Biochemist: The target is oxidized purine nucleoside triphosphate hydrolase from Candidatus Sungbacteria.

Target sequence: MDLSTHYTLCIVVDGGRVLLGEKKTGWGQGDWNAFGGRVEAGESNEQAMSRELFEEVGLRAVLSRPCGKIIGDFQPSGEQATVHLYIVSAFAGEPHESDEMRPQWFSADNLPLDRMWKGDRLWFQGVIAGKSVYGHIHYADEREFISSNLTWVDK

Starting minibinder sequence: QLKLSLLKKIVEENGGDYESVRDVVEEAADIDDDDDAIRVLKVFFPNMTDEEAEELIEEVREYLKEQ

The predicted pose of the binder on its target:
Amino acid sequence: MDLSTHYTLCIVVDGGRVLLGEKKTGWGQGDWNAFGGRVEAGESNEQAMSRELFEEVGLRAVLSRPCGKIIGDFQPSGEQATVHLYIVSAFAGEPHESDEMRPQWFSADNLPLDRMWKGDRLWFQGVIAGKSVYGHIHYADEREFISSNLTWVDK
Amino acid sequence: QLKLSLLKKIVEENGGDYESVRDVVEEAADIDDDDDAIRVLKVFFPNMTDEEAEELIEEVREYLKEQ
Repeated sequence: MDLSTHYTLCIVVDGGRVLLGEKKTGWGQGDWNAFGGRVEAGESNEQAMSRELFEEVGLRAVLSRPCGKIIGDFQPSGEQATVHLYIVSAFAGEPHESDEMRPQWFSADNLPLDRMWKGDRLWFQGVIAGKSVYGHIHYADEREFISSNLTWVDK
Repeated sequence: QLKLSLLKKIVEENGGDYESVRDVVEEAADIDDDDDAIRVLKVFFPNMTDEEAEELIEEVREYLKEQ
């Protein structure tokens, strides 16, 4: 039986800006994240990505593309999180605050890296630049970065 | 079938679950540049040789054409 849990993350971009959400509660409270969550039974990755984006900030993806797959390996638990990454470059609606997230636009050149998940710092700027990322990030406990093995594909 | 025999071999040699292996294999096969596709396969399946990755990509692309 596979121990990996599947998640989506979507990075909403518009004219050199990136939309992030400040996590209001739960795991990672106070950090800035892309939008996403667990893929539920019966959902495709795209369905989960769209559902989470709407739930968290009220946006409907109009143009999206996959931009990578990262497996997070956690120790000592041995748990894995498989994260399916998307860029959303066109959307409908206006960002609004939800119970989970407070949205804010950032310049792609001035991301709040010191308040983002440490693993995300490794790939965020590359995918915003149009690359796709694949590989593993290794953590000790749920927040401490250990190492990574990532490869990049243009486009 | 591609799903069973090929995926089983990859899982036996590299670990992982069948769904995740299928997702990686199909994603890699959709990458236009063969060298890039090989690198993606090998980051997820470190025991795979370049030759095995090349053949896998070709087989998966043929399989997907028939879908």

Structural biologist: The structures, and every gain, loss or lack of change in binding, are computational estimates rather than measurements.

Biochemist: Does the binder mutation E26F gain or lose affinity compared with the starting design?

Structural biologist: It gains predicted affinity and becomes the baseline, the design that further mutations build on. An aromatic ring replaces a charged side chain in the binder's second helix. Neither makes steady contact with the target, so the contacts don't explain the gain.

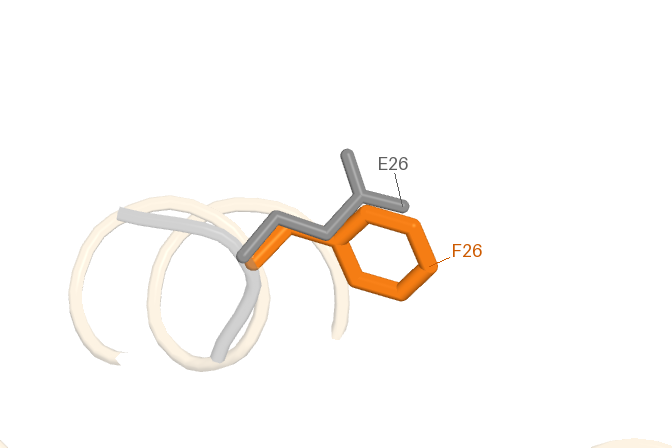
E26F, with the old side chain in gray and the new in orange; target residues, blue in close-ups, are too distant to be drawn here. Only one of the repeated predictions is pictured each time, with dashes for its possible hydrogen bonds; the text goes by what most predictions agree on, which may be fewer bonds.

Biochemist: Does V43T do anything to binding?

Structural biologist: Yes, it is predicted to weaken it, so valine stays. In the binder's third helix, V43 rests against target Y134, G135, N149 and T151. Threonine swaps a methyl for a hydroxyl and hydrogen-bonds to T151, but the packing is lost, and binder R39 now only leans on T151 instead of hydrogen-bonding to it. The new bond apparently doesn't repay those losses.

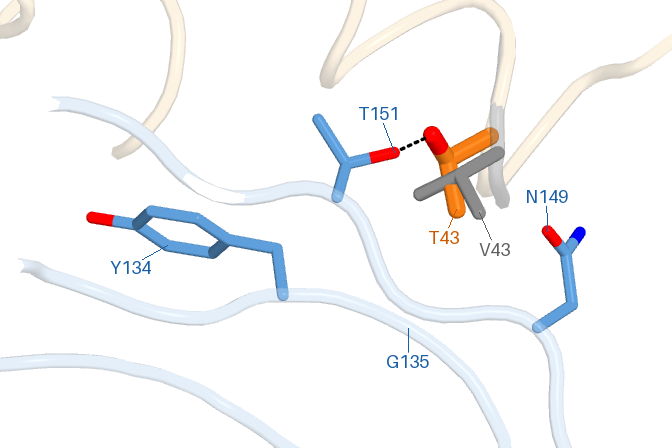
V43T with target Y134, G135, N149 and T151.

Biochemist: Is it true, as a colleague thinks, that E27R binds more poorly than the baseline?

Structural biologist: Yes, predicted binding is far poorer, and the mutation is dropped. Binder E27, in the second helix, lies against target K69 and forms a salt bridge with it. With arginine, the binder cannot be placed reliably on the target. Putting a positive charge where a negative one pairs with lysine is the likely cause.

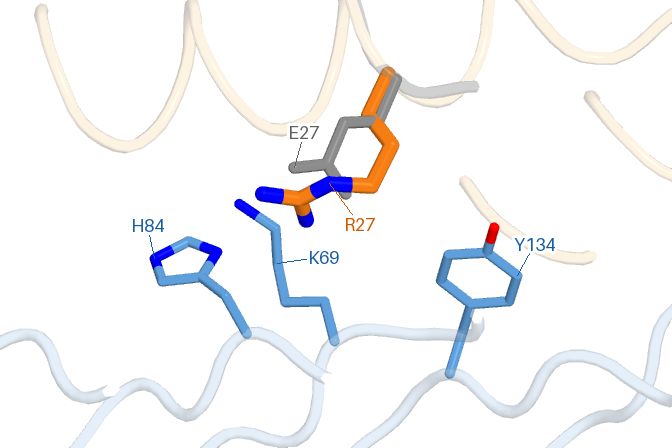
E27R laid onto the earlier design's pose, with target K69, H84 and Y134.

Biochemist: Is D23E+V24T predicted to be the better binder?

Structural biologist: Yes, it is predicted better, and both mutations join E26F in the baseline. In the binder's second helix, D23 only grazes target K69, whereas the longer E23 forms a salt bridge with it and a hydrogen bond to target N45. Binder V24 packs against K69, while the similarly sized T24 hydrogen-bonds to it. More polar partners for that lysine plausibly help, but I can't credit either mutation alone.

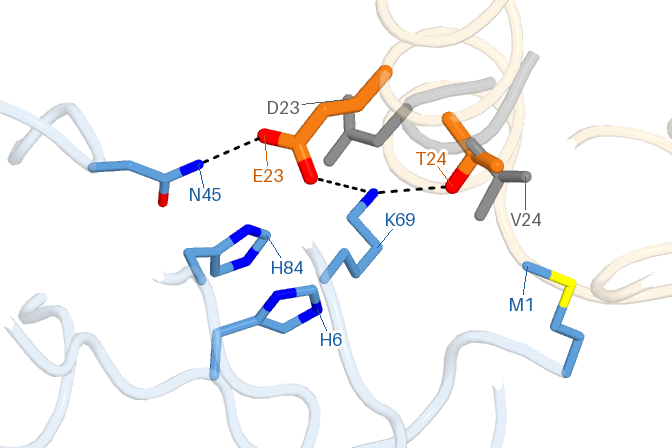
D23E+V24T with target H6, N45, K69 and H84.

Biochemist: Does E23Q+E27H gain or lose affinity against that baseline?

Structural biologist: It loses a great deal of predicted affinity and is not kept. Binder E23 and E27 both form salt bridges with target K69, and the variant has no dependable docked position. Glutamine and histidine can hydrogen-bond but lack the negative charge, which probably matters here, though their separate effects are unknown.

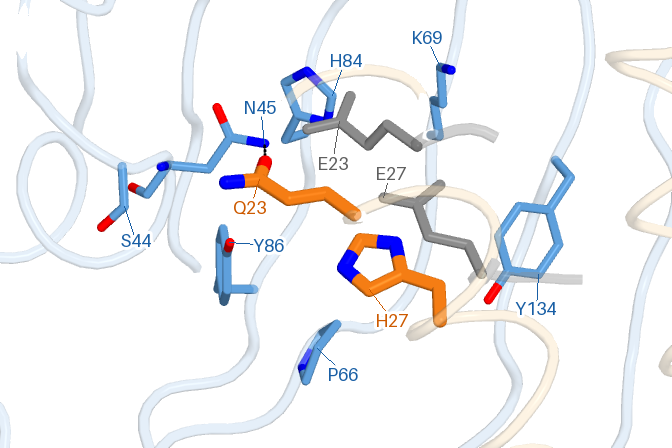
E23Q+E27H with target N45, K69, H84 and Y134.

Biochemist: Does K9R+E27D change binding at all?

Structural biologist: Not really; it is computed to be neutral, and the baseline stays. Position 9, in the binder's first helix, has no lasting target contact as lysine or arginine. Binder D27 is one methylene shorter than glutamate but keeps the salt bridge to target K69, which may be why little changes.

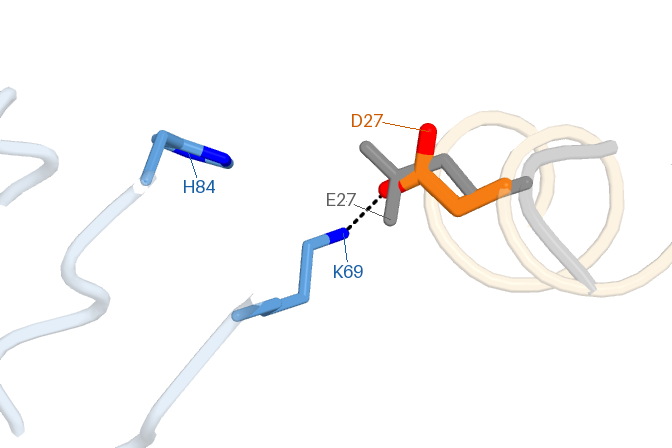
E27D with target K69 and H84.

Biochemist: My colleague expects K65A to bind more poorly than the baseline. Does it?

Structural biologist: No, predicted binding is comparable, and it isn't adopted. Position 65 is in the binder's fourth helix, and neither the long, charged lysine nor the small alanine engages the target steadily.

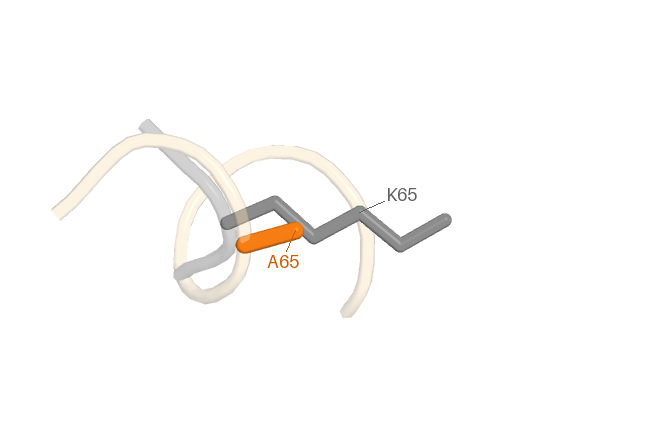
K65A, with no target residue near enough to draw.

Biochemist: Is I31A predicted to bind better?

Structural biologist: No, it is predicted far worse, so isoleucine stays. From a binder loop, I31 nestles against target Y134 and V153. Alanine leaves only a methyl group, and no convincing complex emerges. The aromatic ring and valine on the target seem to need a larger hydrophobic partner to cover them.

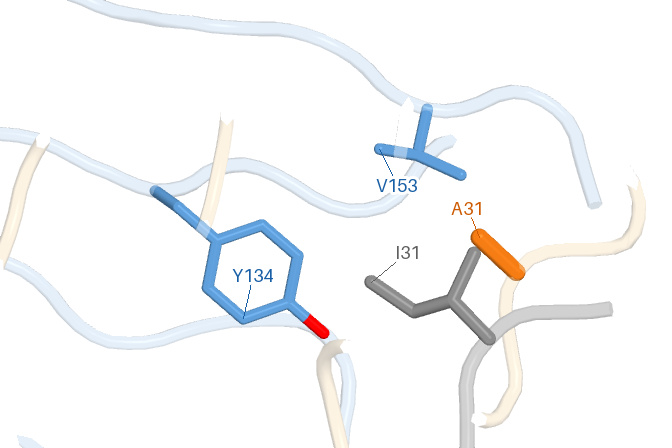
I31A with target Y134 and V153.

Biochemist: Explain whether E27L gains or loses affinity.

Structural biologist: It loses heavily in the predictions and is set aside. Binder L27 packs against target K69 and Y134 but cannot form glutamate's salt bridge, and binder V43 loses its contacts with target Y134 and N149. Hydrophobic contact appears to be a poor substitute for the charge pair at this position.

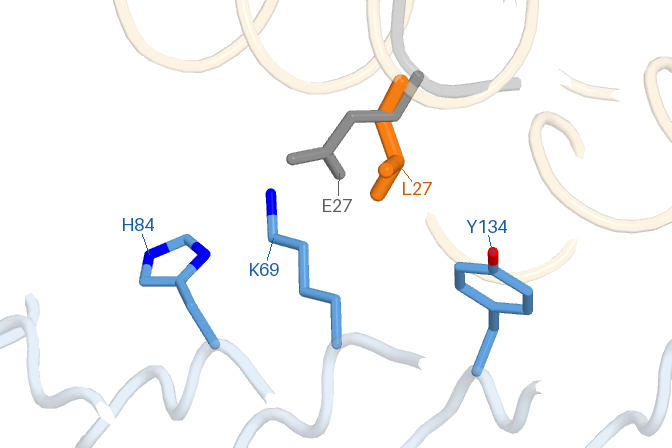
E27L with target K69, H84 and Y134.

Biochemist: Does S20D have any effect on binding?

Structural biologist: Yes, it strengthens predicted binding and enters the baseline. S20, in the binder's second helix, merely brushes target D2 and H6. Aspartate makes a hydrogen bond to H6, and binder loop residue D17 now settles against target L3. A carboxylate is a good acceptor for a histidine NH, and the two new contacts may secure the binder against the target's N-terminal stretch.

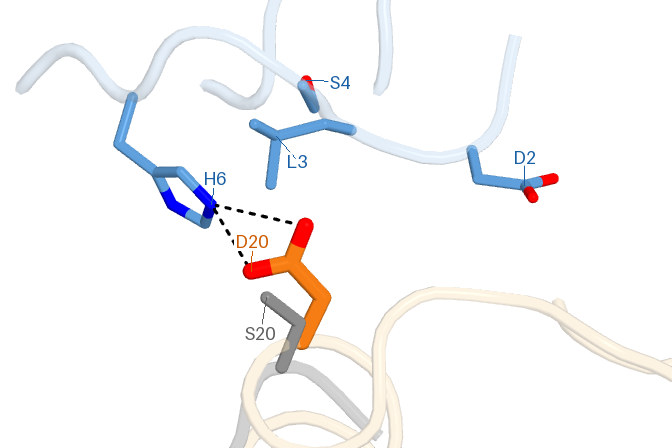
S20D with target D2, L3, S4 and H6.

Biochemist: Is E27D+D30E a poorer binder than this baseline, as my colleague supposes?

Structural biologist: No, modelled binding is about the same, and neither mutation is carried forward. Binder D27 again preserves the salt bridge to target K69. Position 30, further along the binder's second helix, has no consistent target contact with either acid.

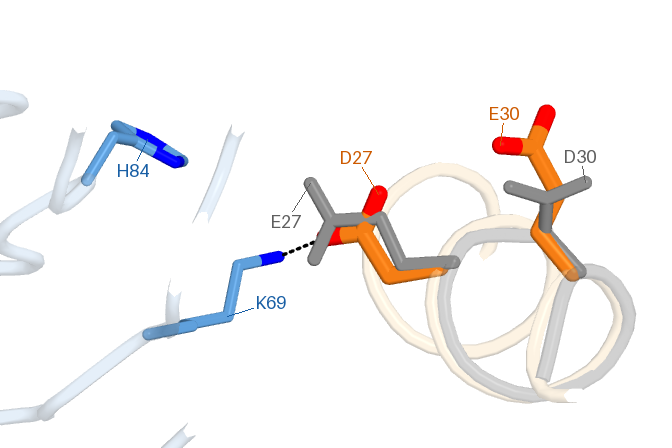
E27D+D30E with target K69 and H84.

Biochemist: On the present baseline, is E27R predicted to be the better binder?

Structural biologist: No, it is predicted much worse and is again discarded. This time there are contacts to read: binder R27 lies against target P66 instead of pairing with K69. Binder E23 also loses its bridge to K69, binder D20 trades its hydrogen bond to target H6 for a bridge to K69, and binder D17 leaves target L3. The charge reversal seems to shift the binder's whole acidic edge.

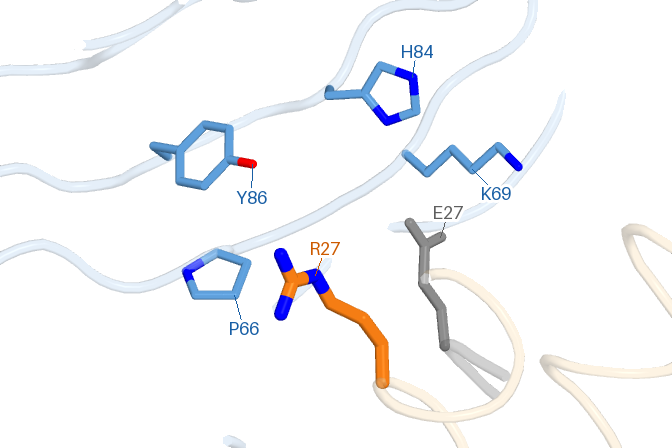
E27R with target P66, K69, H84 and Y86.

Biochemist: Does D32E gain or lose affinity?

Structural biologist: Neither; predicted affinity is conserved, and the baseline stands. Binder loop residue D32 has only a glancing contact with target K155, and glutamate has no steady one. Lengthening the acid creates no salt bridge, so a nearby lysine is no guarantee of a useful pair.

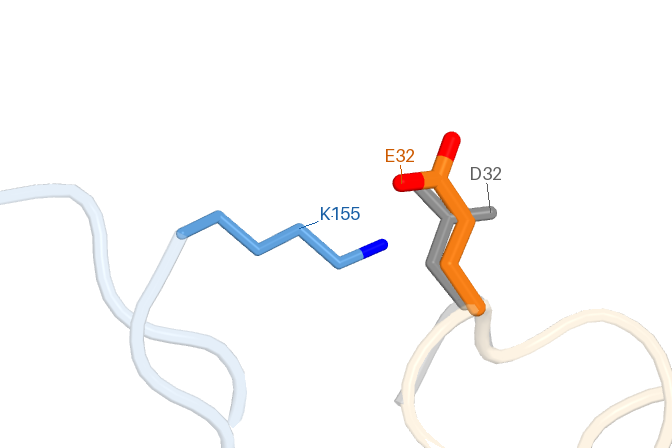
D32E with target K155.

Biochemist: Does E27D on its own do anything to binding?

Structural biologist: Not really, it is predicted neutral, and glutamate stays. Either acid bridges to target K69. Set beside leucine and arginine, this suggests that binder position 27 depends on negative charge more than on exact length.

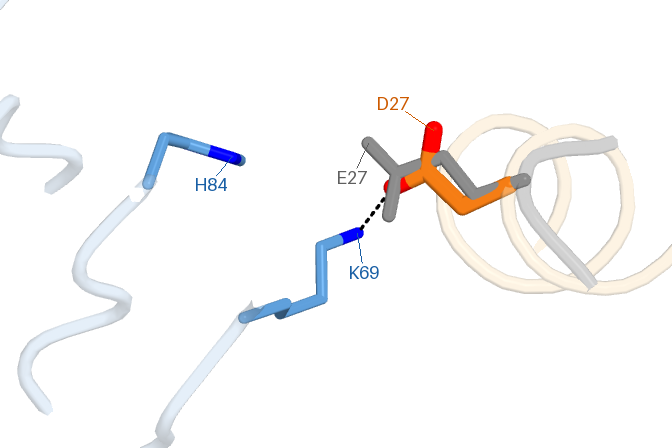
E27D alone, with target K69 and H84.

Biochemist: Would you agree with my colleague that V40Y binds more poorly than the baseline?

Structural biologist: Yes, it is expected to bind far more poorly, so valine is retained. V40, in the binder's third helix, sits against target Y134. With tyrosine there is no trustworthy binding arrangement to inspect, but I suspect the large ring and its hydroxyl don't fit a space suited to a compact, nonpolar side chain.

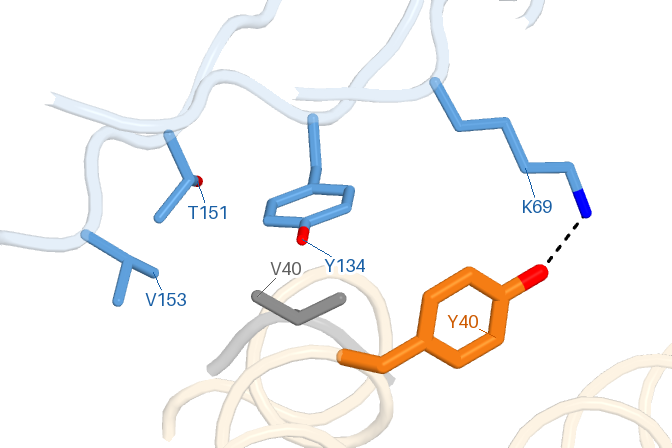
V40Y with target K69, Y134, T151 and V153.

Biochemist: Is K65A predicted to bind better now that the baseline includes S20D?

Structural biologist: No, it is again predicted comparable and is left out. Binder position 65 still has no steady target contact with either side chain, consistent with a site outside the interface.

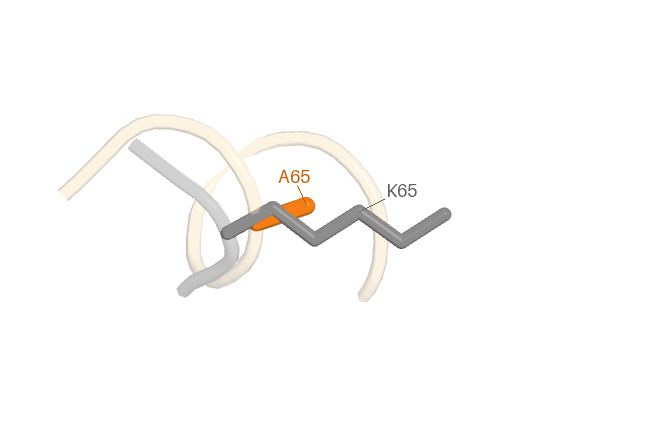
K65A, with no target residue within drawing distance.

Biochemist: Does D30E by itself gain or lose affinity?

Structural biologist: Neither; computed affinity holds, and the baseline is unchanged. The extra methylene brings binder position 30 no stable contact with the target. E27D and D30E are thus neutral in the predictions both separately and together.

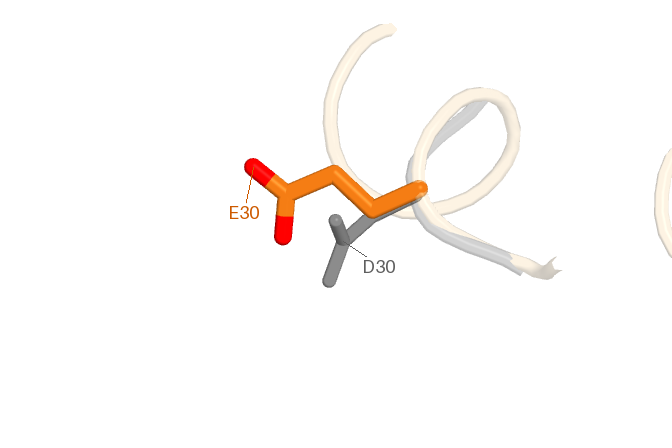
D30E, with no target residue close enough to show.

Biochemist: Does F44R affect binding at all?

Structural biologist: Yes, it sharply weakens predicted binding and is not kept. F44, in the binder's third helix, presses against target K69, I71, Y134 and G135, and the arginine variant cannot be docked with any certainty. It probably suffers both from losing the ring over a largely nonpolar patch and from bringing positive charge near K69.

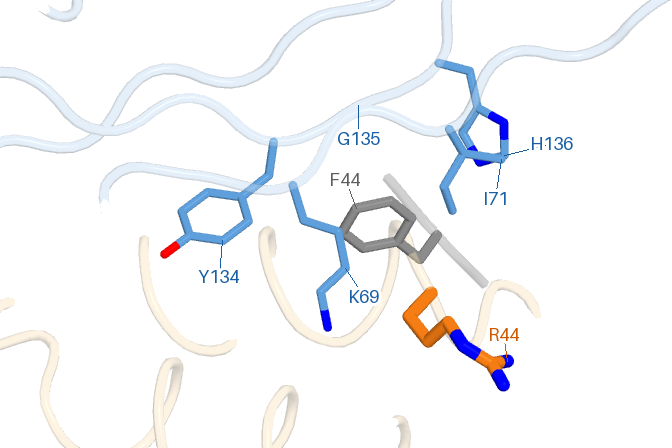
F44R with target K69, I71, Y134, G135 and H136.

Biochemist: Which design comes out best overall?

Structural biologist: The one carrying S20D+D23E+V24T+E26F. It is predicted to bind far better than the starting design, and its interface is modelled with confidence.

Final sequence: QLKLSLLKKIVEENGGDYEDVRETVFEAADIDDDDDAIRVLKVFFPNMTDEEAEELIEEVREYLKEQ

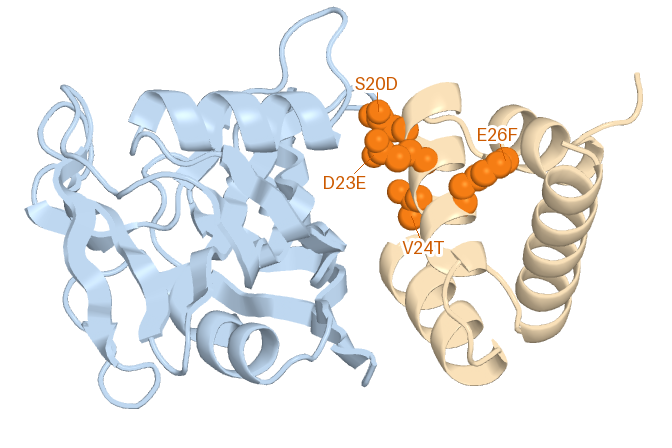
The whole final complex, with the target in pale blue, the binder in pale orange and the side chains that differ from the start as orange spheres.

Biochemist: What does this target want from a binder?

Structural biologist: The predictions favor an acidic, polar face on the binder's second helix. Target K69 is its focus, taking salt bridges from binder E23 and from either glutamate or aspartate at 27, plus a hydrogen bond from binder T24, although E23 and T24 show their benefit only as a pair. E23 also reaches target N45, and aspartate at binder position 20 adds a hydrogen bond to target H6.

Next to that face, they favor hydrophobic side chains over the target's strands around Y134: isoleucine at binder position 31, compact valines at 40 and 43, and phenylalanine at 44. Binder D36 touches target V153, and binder R39 hydrogen-bonds to target T151 and the W152 backbone, but no variant tests either. Binder F26 is favored for reasons the contacts don't reveal, while the mutations tried at binder positions 9, 30, 32 and 65 make little predicted difference.

The predictions argue against neutralizing or reversing the binder's charge at 27, trimming 31 to alanine, enlarging 40 to tyrosine, making 43 polar with threonine, or replacing the ring at 44 with a positive charge.